# Mutations in a minibinder against carboxymuconolactone decarboxylase

The target was carboxymuconolactone decarboxylase from Pseudomonadota.

Target sequence: MTTRDTHSPAQTAFGDIASEFANLTDDILFNQVWKGQTLSSRQRSLITVSALVAMNRGEQLPFHLHRAIENGVSIEELSAVITHLAFYSGWPCAASAFERLKDVKIAQEQK

Starting binder sequence: DENETAKEIVDEIRSLLEKFGEDGKMDRFLEYLKEVAEDSEEARKALRRARRFARKQSSRRSRYSRKRILNIIKILLRRALSAAGDDDGAFFFV

Computed backbone of the complex, before any changes:
């Protein structure tokens, strides 16, 4: 059972100024959209990463690159995604995304 | 080591982040991590890994830029949520 008065990351981050946004993030985005059966978590991660690369969202990209790996996407696949997007969304955003992919790779190497 | 509290680990991580120019934007996330790691040894283990990386990079001549160091620390801290089985922690980085 999901309750809105549990201590969630969304309520911790935004609950004091944006409680409706926090509730929608928990209840709809993570508990319904990401759990939908039409697309796998892997496929949803590829879509999310692609949107963030194309919109040059470097602050959110490292998290979603890592989440993609948790959902079964390889670094080689992520490199191919970013390379593909360079031709559609521009070379600078792809280059920036590769810097974030380096961050993720280095983090994976930490013991 | 086993007796080190989540508070002790997170407080040092906060101090190390300040050395890299982090301006307090992570304070709410770090407070959340204290709560998650209080009862999870796996989360504390992941936090100790993040601290070890941060300690290593605090030398004067790190080969990584400050921005890269901060990004890697954020990724390592996110792994503490996964280690605790916290599937909602993604929101801090959405």
């Amino acid at each position: 059972m999901t309750t809105r008065d549990t201590h969630s990351p969304a309520q911790t981050a935004f609950g004091d100024i944006a409680s409706e946004f926090a509730n929608l993030t928990d209840d709809i985005l993570f508990n319904q959209v990401w759990k939908g059966q039409t697309l796998s978590s892997r496929q949803r991660s590829l879509i999310t990463v692609s949107a963030l690369v194309a919109m040059n969202r470097g602050e959110q990209l490292p998290f979603h690159l890592h989440r993609a790996i948790e959902n079964g996407v390889s670094i080689e696949e992520l490199s191919a995604v970013i390379t593909h997007l360079a031709f559609y969304s521009g070379w600078p955003c792809a280059a920036s995304a590769f810097e974030r992919l380096k961050d993720v790779k280095i983090a994976q190497e930490q013991k | 080591d086993e007796n080190e509290t989540a508070k002790e680990i997170v407080d040092e991580i906060r101090s190390l982040l300040e050395k890299f120019g982090e301006d307090g934007k992570m304070d709410r996330f770090l407070e959340y991590l204290k709560e998650v790691a209080e009862d999870s040894e796996e989360a504390r283990k992941a936090l100790r890994r993040a601290r070890r990386f941060a300690r290593k990079q605090s030398s004067r001549r790190s080969r990584y830029s400050r921005k890269r160091i901060l990004n890697i620390i954020k990724i390592l801290l996110r792994r503490a949520l996964s280690a605790a089985g916290d599937d909602d922690g993604a929101f801090f980085f959405v």

Every structure and effect reported here came from computational prediction, not measurement.

## F53W/K56R/I72Q/R78I

In the starting binder, I72 lay against target D103, I106 and A107, F53 against target Q110, and R78 against target F63, while K56 had no stable contact. Mutating all four gave a large predicted loss, and the start remained the incumbent. The mutant could not be placed reliably on the target. Polar glutamine may have suited the largely nonpolar site of I72 poorly, although its effect was not isolated.

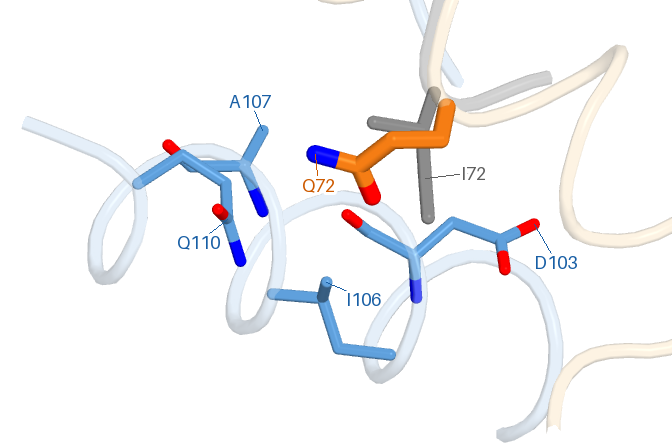
Binder I72Q, with the old side chain in gray and the new in orange, beside target D103, I106, A107 and Q110 in blue. Dashes in these pictures mark polar contacts in a single prediction; some don't hold up in repeat predictions, and the text doesn't count them.

## R78E/R79Q/D87E

Binder R78 rested on target F63, R79 touched target H66 and hydrogen-bonded to the A107 backbone, and D87 had no steady partner. The mutant performed about the same in silico and was not kept. E78 and Q79 still met target F63 and H66, respectively, suggesting that packing mattered more than positive charge in this background.

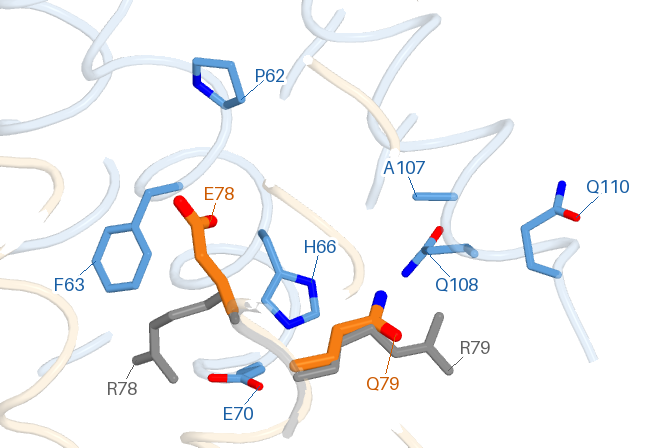
Binder R78E/R79Q near target F63, H66, E70 and A107.

## I72L/R79M/D86R/F91L

F91, in the binder's C-terminal tail, contacted target P9, A10, A13, F14, T25 and F30, and D86 grazed P9. Binder I72 and R79 both reached target A107. This mutant underperformed the incumbent in silico. L72 preserved its packing and M79 met target H66, A107 and Q108, but L91 retained only target P9. Losing the ring's broad hydrophobic contact was a plausible cause, as was losing the hydrogen bond from R79.

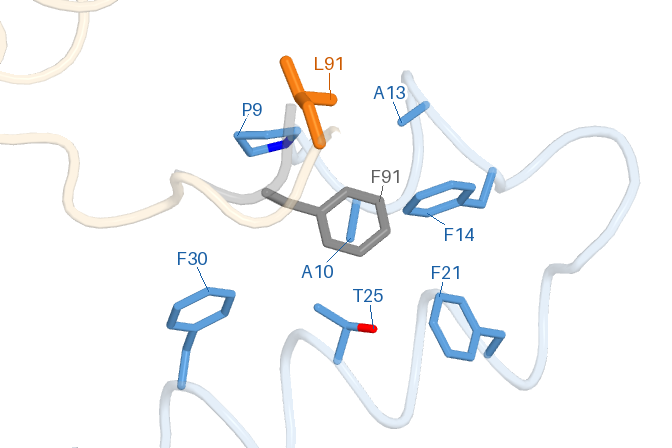
Binder F91L with target P9, A10, A13, F14, T25 and F30.

## Y64I/S82N/F91K/F93R

Binder Y64 touched target I106, S82 hydrogen-bonded to target E70, F91 occupied the hydrophobic patch, and F93 brushed target Q60 and F63. The combination was computed to be strongly unfavorable. No dependable pose emerged, perhaps because two charged side chains had replaced aromatic rings near a nonpolar surface, where they would be costly to bury.

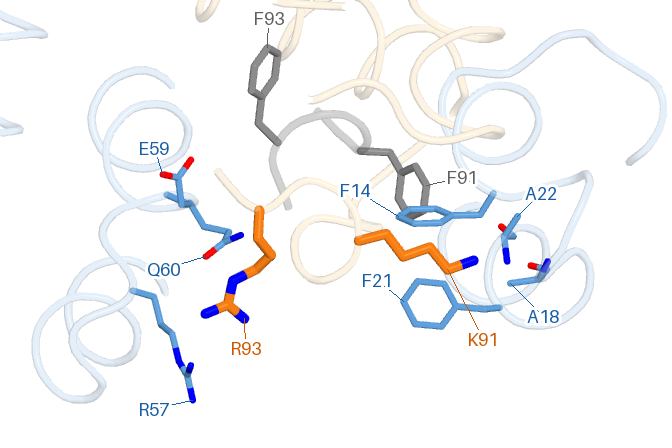
Binder F91K/F93R, overlaid on the incumbent's pose, near target F14, F21, E59 and Q60.

## K67R/S82K/V94I

Binder K67 sat near the like-charged target R100, S82 hydrogen-bonded to target E70, and V94 touched target F30. The mutant outperformed the start in silico and became the incumbent, carrying all three mutations forward. K82 formed a salt bridge with target E70, binder R67 packed against target R100 despite their shared charge, and the I94 backbone hydrogen-bonded to target Q60. The tail also shifted, leaving F91 on target P9 alone. The new charge pair was a likely contributor, though no mutation was tested separately.

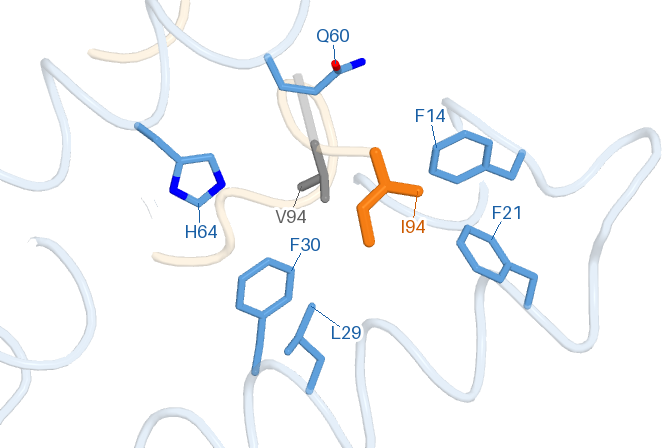
Binder V94I among target F14, L29, F30, Q60 and H64.

## R68A/D87Y/F91V/I94T

Binder R68 formed salt bridges with target E99 and D103 and a hydrogen bond to the E99 backbone. In the tail, D87, F91 and I94 reached target R67 (faintly), P9 and Q60, respectively. A predicted loss followed. A68 scarcely reached target D103 and Y87 found no partner, whereas V91 and T94 both gained packing. The added tail contacts apparently could not compensate for removing the arginine's polar network.

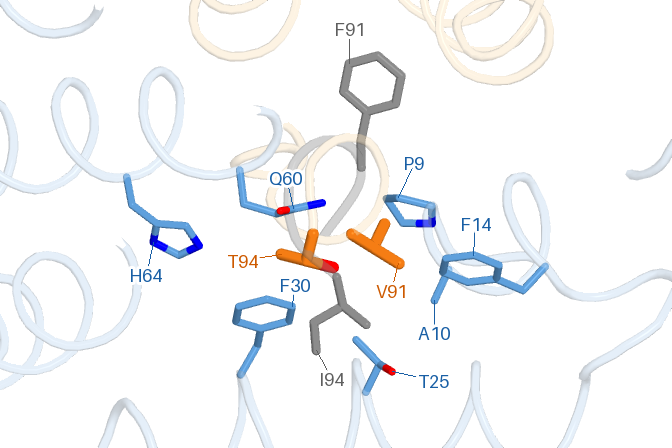
Binder F91V/I94T with target P9, F14, T25, F30 and Q60.

## R28K/Y64F/R68D/I75N

Binder R28 paired with target D16, Y64 touched target I106, R68 bridged target E99 and D103, and I75 nestled among target H66, V104 and A107. These mutations were expected to reduce affinity sharply, and the binding pose was uncertain. Aspartate facing two acids, and asparagine in a mostly nonpolar site, were the likeliest liabilities.

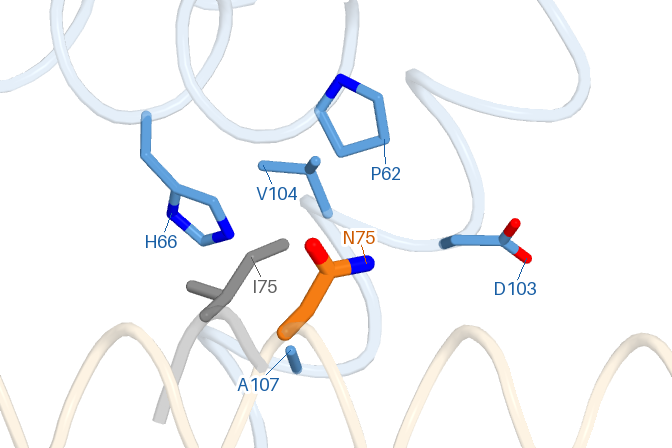
Binder I75N beside target P62, H66, D103, V104 and A107.

## N71S/G89V/A90Y/F93S

Binder N71 touched target P62 and hydrogen-bonded to D103. In the tail, G89 skimmed target F30 and F63, A90 met target P9 and F30, and F93 lay on target F63. The mutant underperformed by a wide margin in silico. S71 kept the hydrogen bond and Y90 engaged target F30, F63 and R67, but V89 and S93 made little contact, and binder R78 lost a salt bridge to target E70. Added bulk and the missing ring at 93 may have displaced the tail.

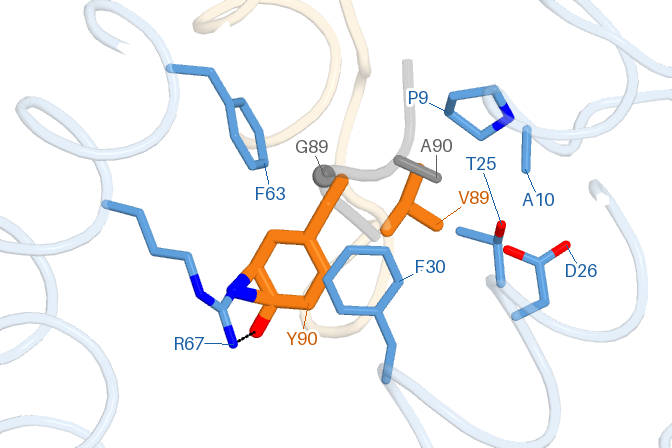
Binder G89V/A90Y near target P9, F30, F63 and R67.

## Y32I/R52M/F93L

Binder Y32 rested on target P9, R52 hydrogen-bonded to the target K111 backbone, and F93 contacted target F63. Replacing them was computed to be unfavorable. I32 and M52 had no lasting contacts, and L93 only grazed target F14 and T25. The smaller side chains probably lacked the reach of the rings, and methionine could not reproduce arginine's hydrogen bond.

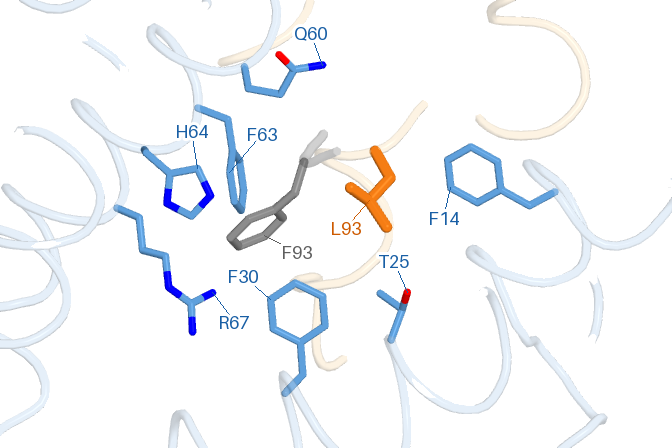
Binder F93L with target F14, T25, F30 and F63.

## R67E/L76W/G85E/G89W

Binder R67 lay against target R100, and L76 against target A107 and Q110. G85 had no stable contact, while G89 brushed target F30 and F63. The predicted loss was large. Binder E67 gained a salt bridge to target R100 and W89 spread over target F30, W34, F63 and R67, but W76 hardly met target A107, and E85 only skimmed target R4. Tryptophan may have been too bulky at 76, outweighing the new contacts.

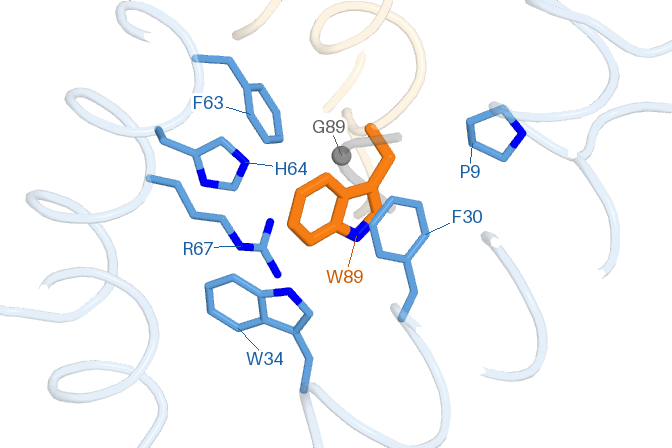
Binder G89W beside target F30, W34, F63 and R67.

## R28K/R68N/F91L

Binder R28 paired with target D16, R68 with target E99 and D103, and F91 touched target P9. In silico, the mutant greatly underperformed the incumbent. K28 kept its salt bridge and L91 its packing, but N68 managed only a hydrogen bond to target D103. This again implicated position 68, where a short, neutral side chain seemed unable to span both acids.

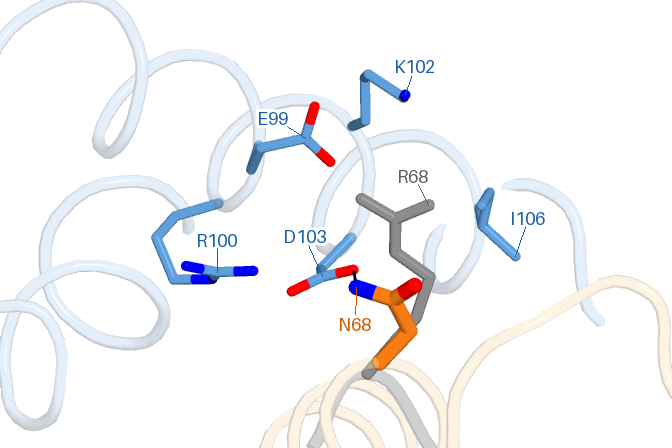
Binder R68N with target E99, R100, K102, D103 and I106.

## F29Q/I72M/K82V/F93Q

Binder I72 contacted target D103, I106 and A107, K82 paired with target E70, and F93 met target F63, while F29 made no steady contact. The set was computed to be highly unfavorable and yielded no reliable pose. Removing a salt bridge and an aromatic contact could have been responsible, and F29Q might also have disturbed the binder's own fold.

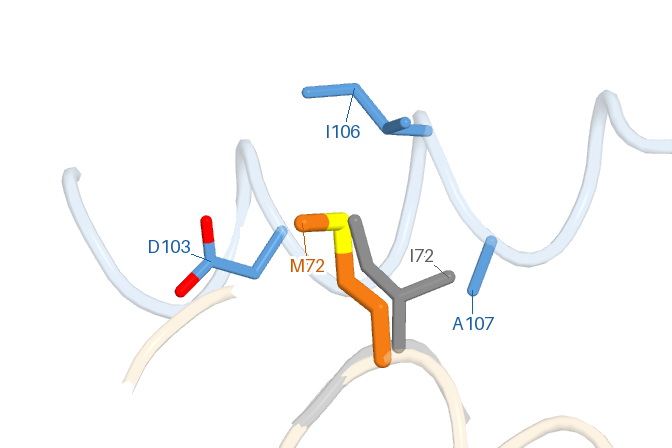
Binder I72M next to target D103, I106 and A107.

## R28N/I72R/I75N

Binder R28 formed a salt bridge with target D16, while I72 and I75 together covered target H66, D103, V104, I106 and A107. A large predicted loss resulted, with no trustworthy placement of the binder. As with the earlier mutants containing I72Q or I75N, polar groups probably disrupted the hydrophobic face of the binder's fourth helix.

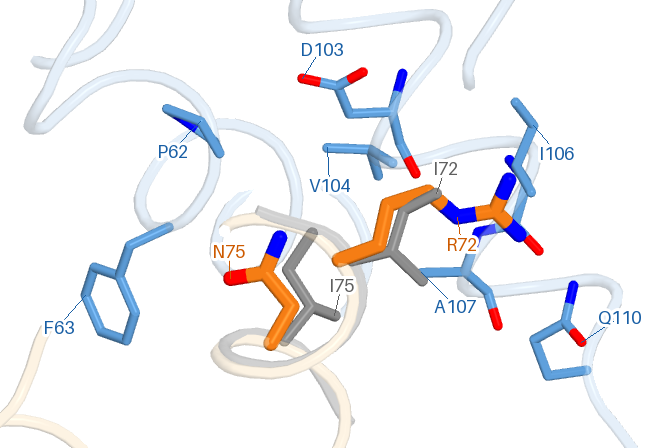
Binder I72R/I75N, overlaid on the incumbent's pose, near target P62, D103, V104, I106 and A107.

## E35N/I75Y/G89Y

Binder I75 sat among target H66, V104 and A107, whereas E35 only grazed target H7, and G89 target F30 and F63. The mutations were expected to reduce affinity substantially. N35 made no stable contact, but Y75 kept the old partners, added target P62 and D103, and hydrogen-bonded to the P62 backbone. Y89 reached target F63 and R67. These richer contacts did not explain the loss, although strain from the larger rings was possible.

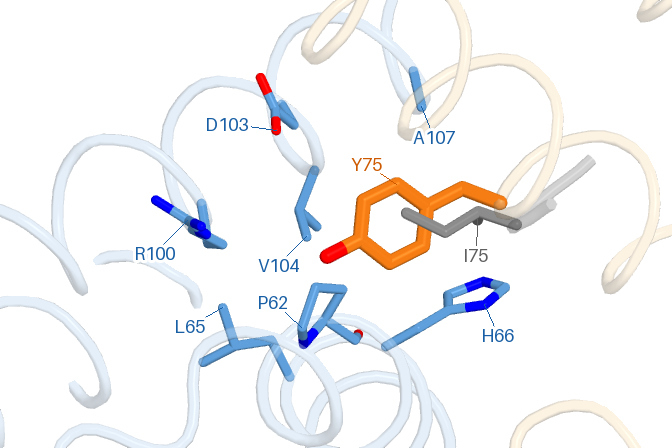
Binder I75Y among target P62, H66, D103, V104 and A107.

## E35T/V36H/L76S/D88W

Binder L76 lay on target A107 and Q110, and D88 touched target P9 close to the like-charged D26. E35 brushed target H7, and V36 had no regular partner. This mutant underperformed markedly in silico. W88 met target F30, W34 and R67, but T35, H36 and S76 made no steady contact, and binder R28 lost its salt bridge. Serine was probably too small and polar to replace leucine's packing.

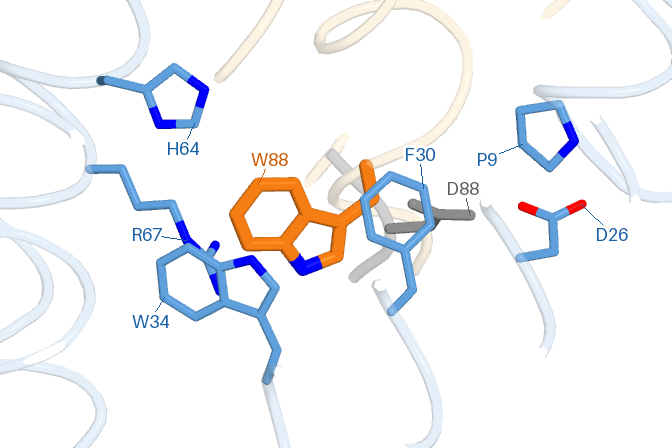
Binder D88W with target P9, D26, F30, W34 and R67.

## L70Y/I72V/D86V/D88N

Binder L70 had no stable target contact, and I72 met target D103, I106 and A107. D86 skimmed target P9, which D88 touched while lying near target D26. The mutant gave a predicted gain and became the incumbent with all four mutations.

N88 hydrogen-bonded to target D26 and packed against P9 and F30, and V86 settled on target P9. V72 kept the isoleucine's partners, while Y70 still had none. The tail rearranged, bringing F92 onto target F63 and F93 onto target F14, T25, L29 and F30. Replacing charge repulsion with a hydrogen bond plausibly helped, although the individual effects were unresolved.

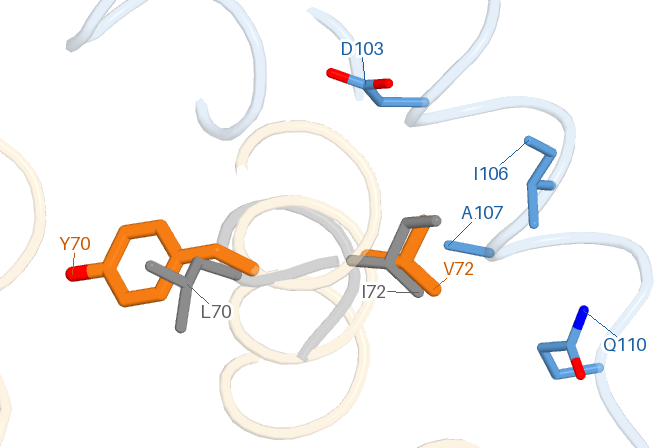
Binder L70Y/I72V with target D103, I106, A107 and Q110.

## R28K/R78E/G89A

Binder R28 paired with target D16 and hydrogen-bonded to the A13 backbone. R78 lay on target F63 and formed a salt bridge with E70, and G89 grazed target F30 and F63. The mutant was computed to be unfavorable and was not kept. K28 retained only its salt bridge, E78 only its packing, and A89 a faint contact with target F63. R78E had been tolerated in a mutant of the starting design, which lacked the bridge to target E70, so it may have cost more here.

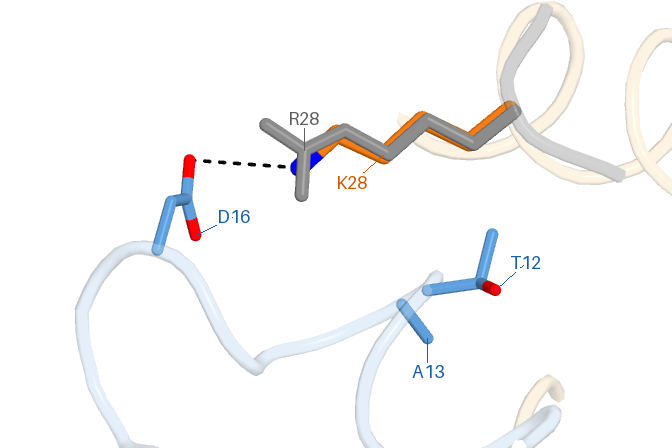
Binder R28K beside target T12, A13 and D16.

## K67R/L70Y/I72V/S82K/D86V/D88N/V94I

The best design combined K67R/S82K/V94I with L70Y/I72V/D86V/D88N. It far outperformed the start in silico, and its interface was predicted with confidence.

Final binder sequence: DENETAKEIVDEIRSLLEKFGEDGKMDRFLEYLKEVAEDSEEARKALRRARRFARKQSSRRSRYSRRRIYNVIKILLRRALKAAGVDNGAFFFI

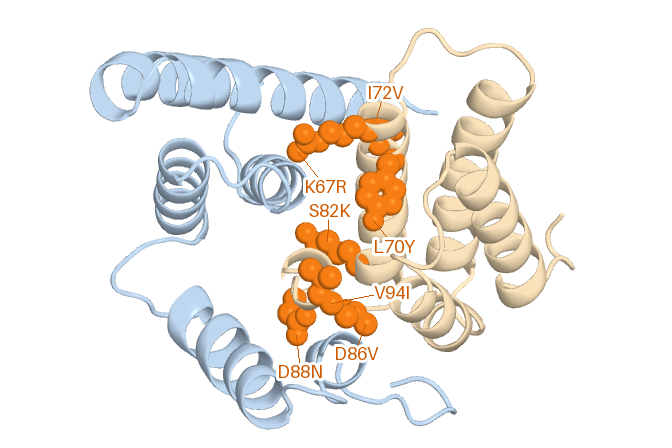
The final complex, with the target in pale blue, the binder in pale orange and side chains that differ from the start as orange spheres.

The predictions favored medium-sized aliphatic residues on the binder's fourth helix: valine or isoleucine at 72, isoleucine at 75 and leucine at 76, covering the surface around target V104, I106 and A107. Around this core they favored long, basic side chains, with binder R68 facing target E99 and D103, R78 and K82 facing target E70, and R28 facing target D16. The preferred tail had neutral residues at 86 and 88, near target P9 and D26, glycine at 89, and phenylalanines at 91 and 93 for the hydrophobic patch around target P9, F14 and F30.

The predictions disfavored mutants with polar residues at binder 72, 75 or 76, large rings at 75 or 76, added bulk at 89, or replacements of R68, F91 or F93, even when new contacts formed elsewhere. Because mutations were always tested in groups, each of these preferences remained an inference.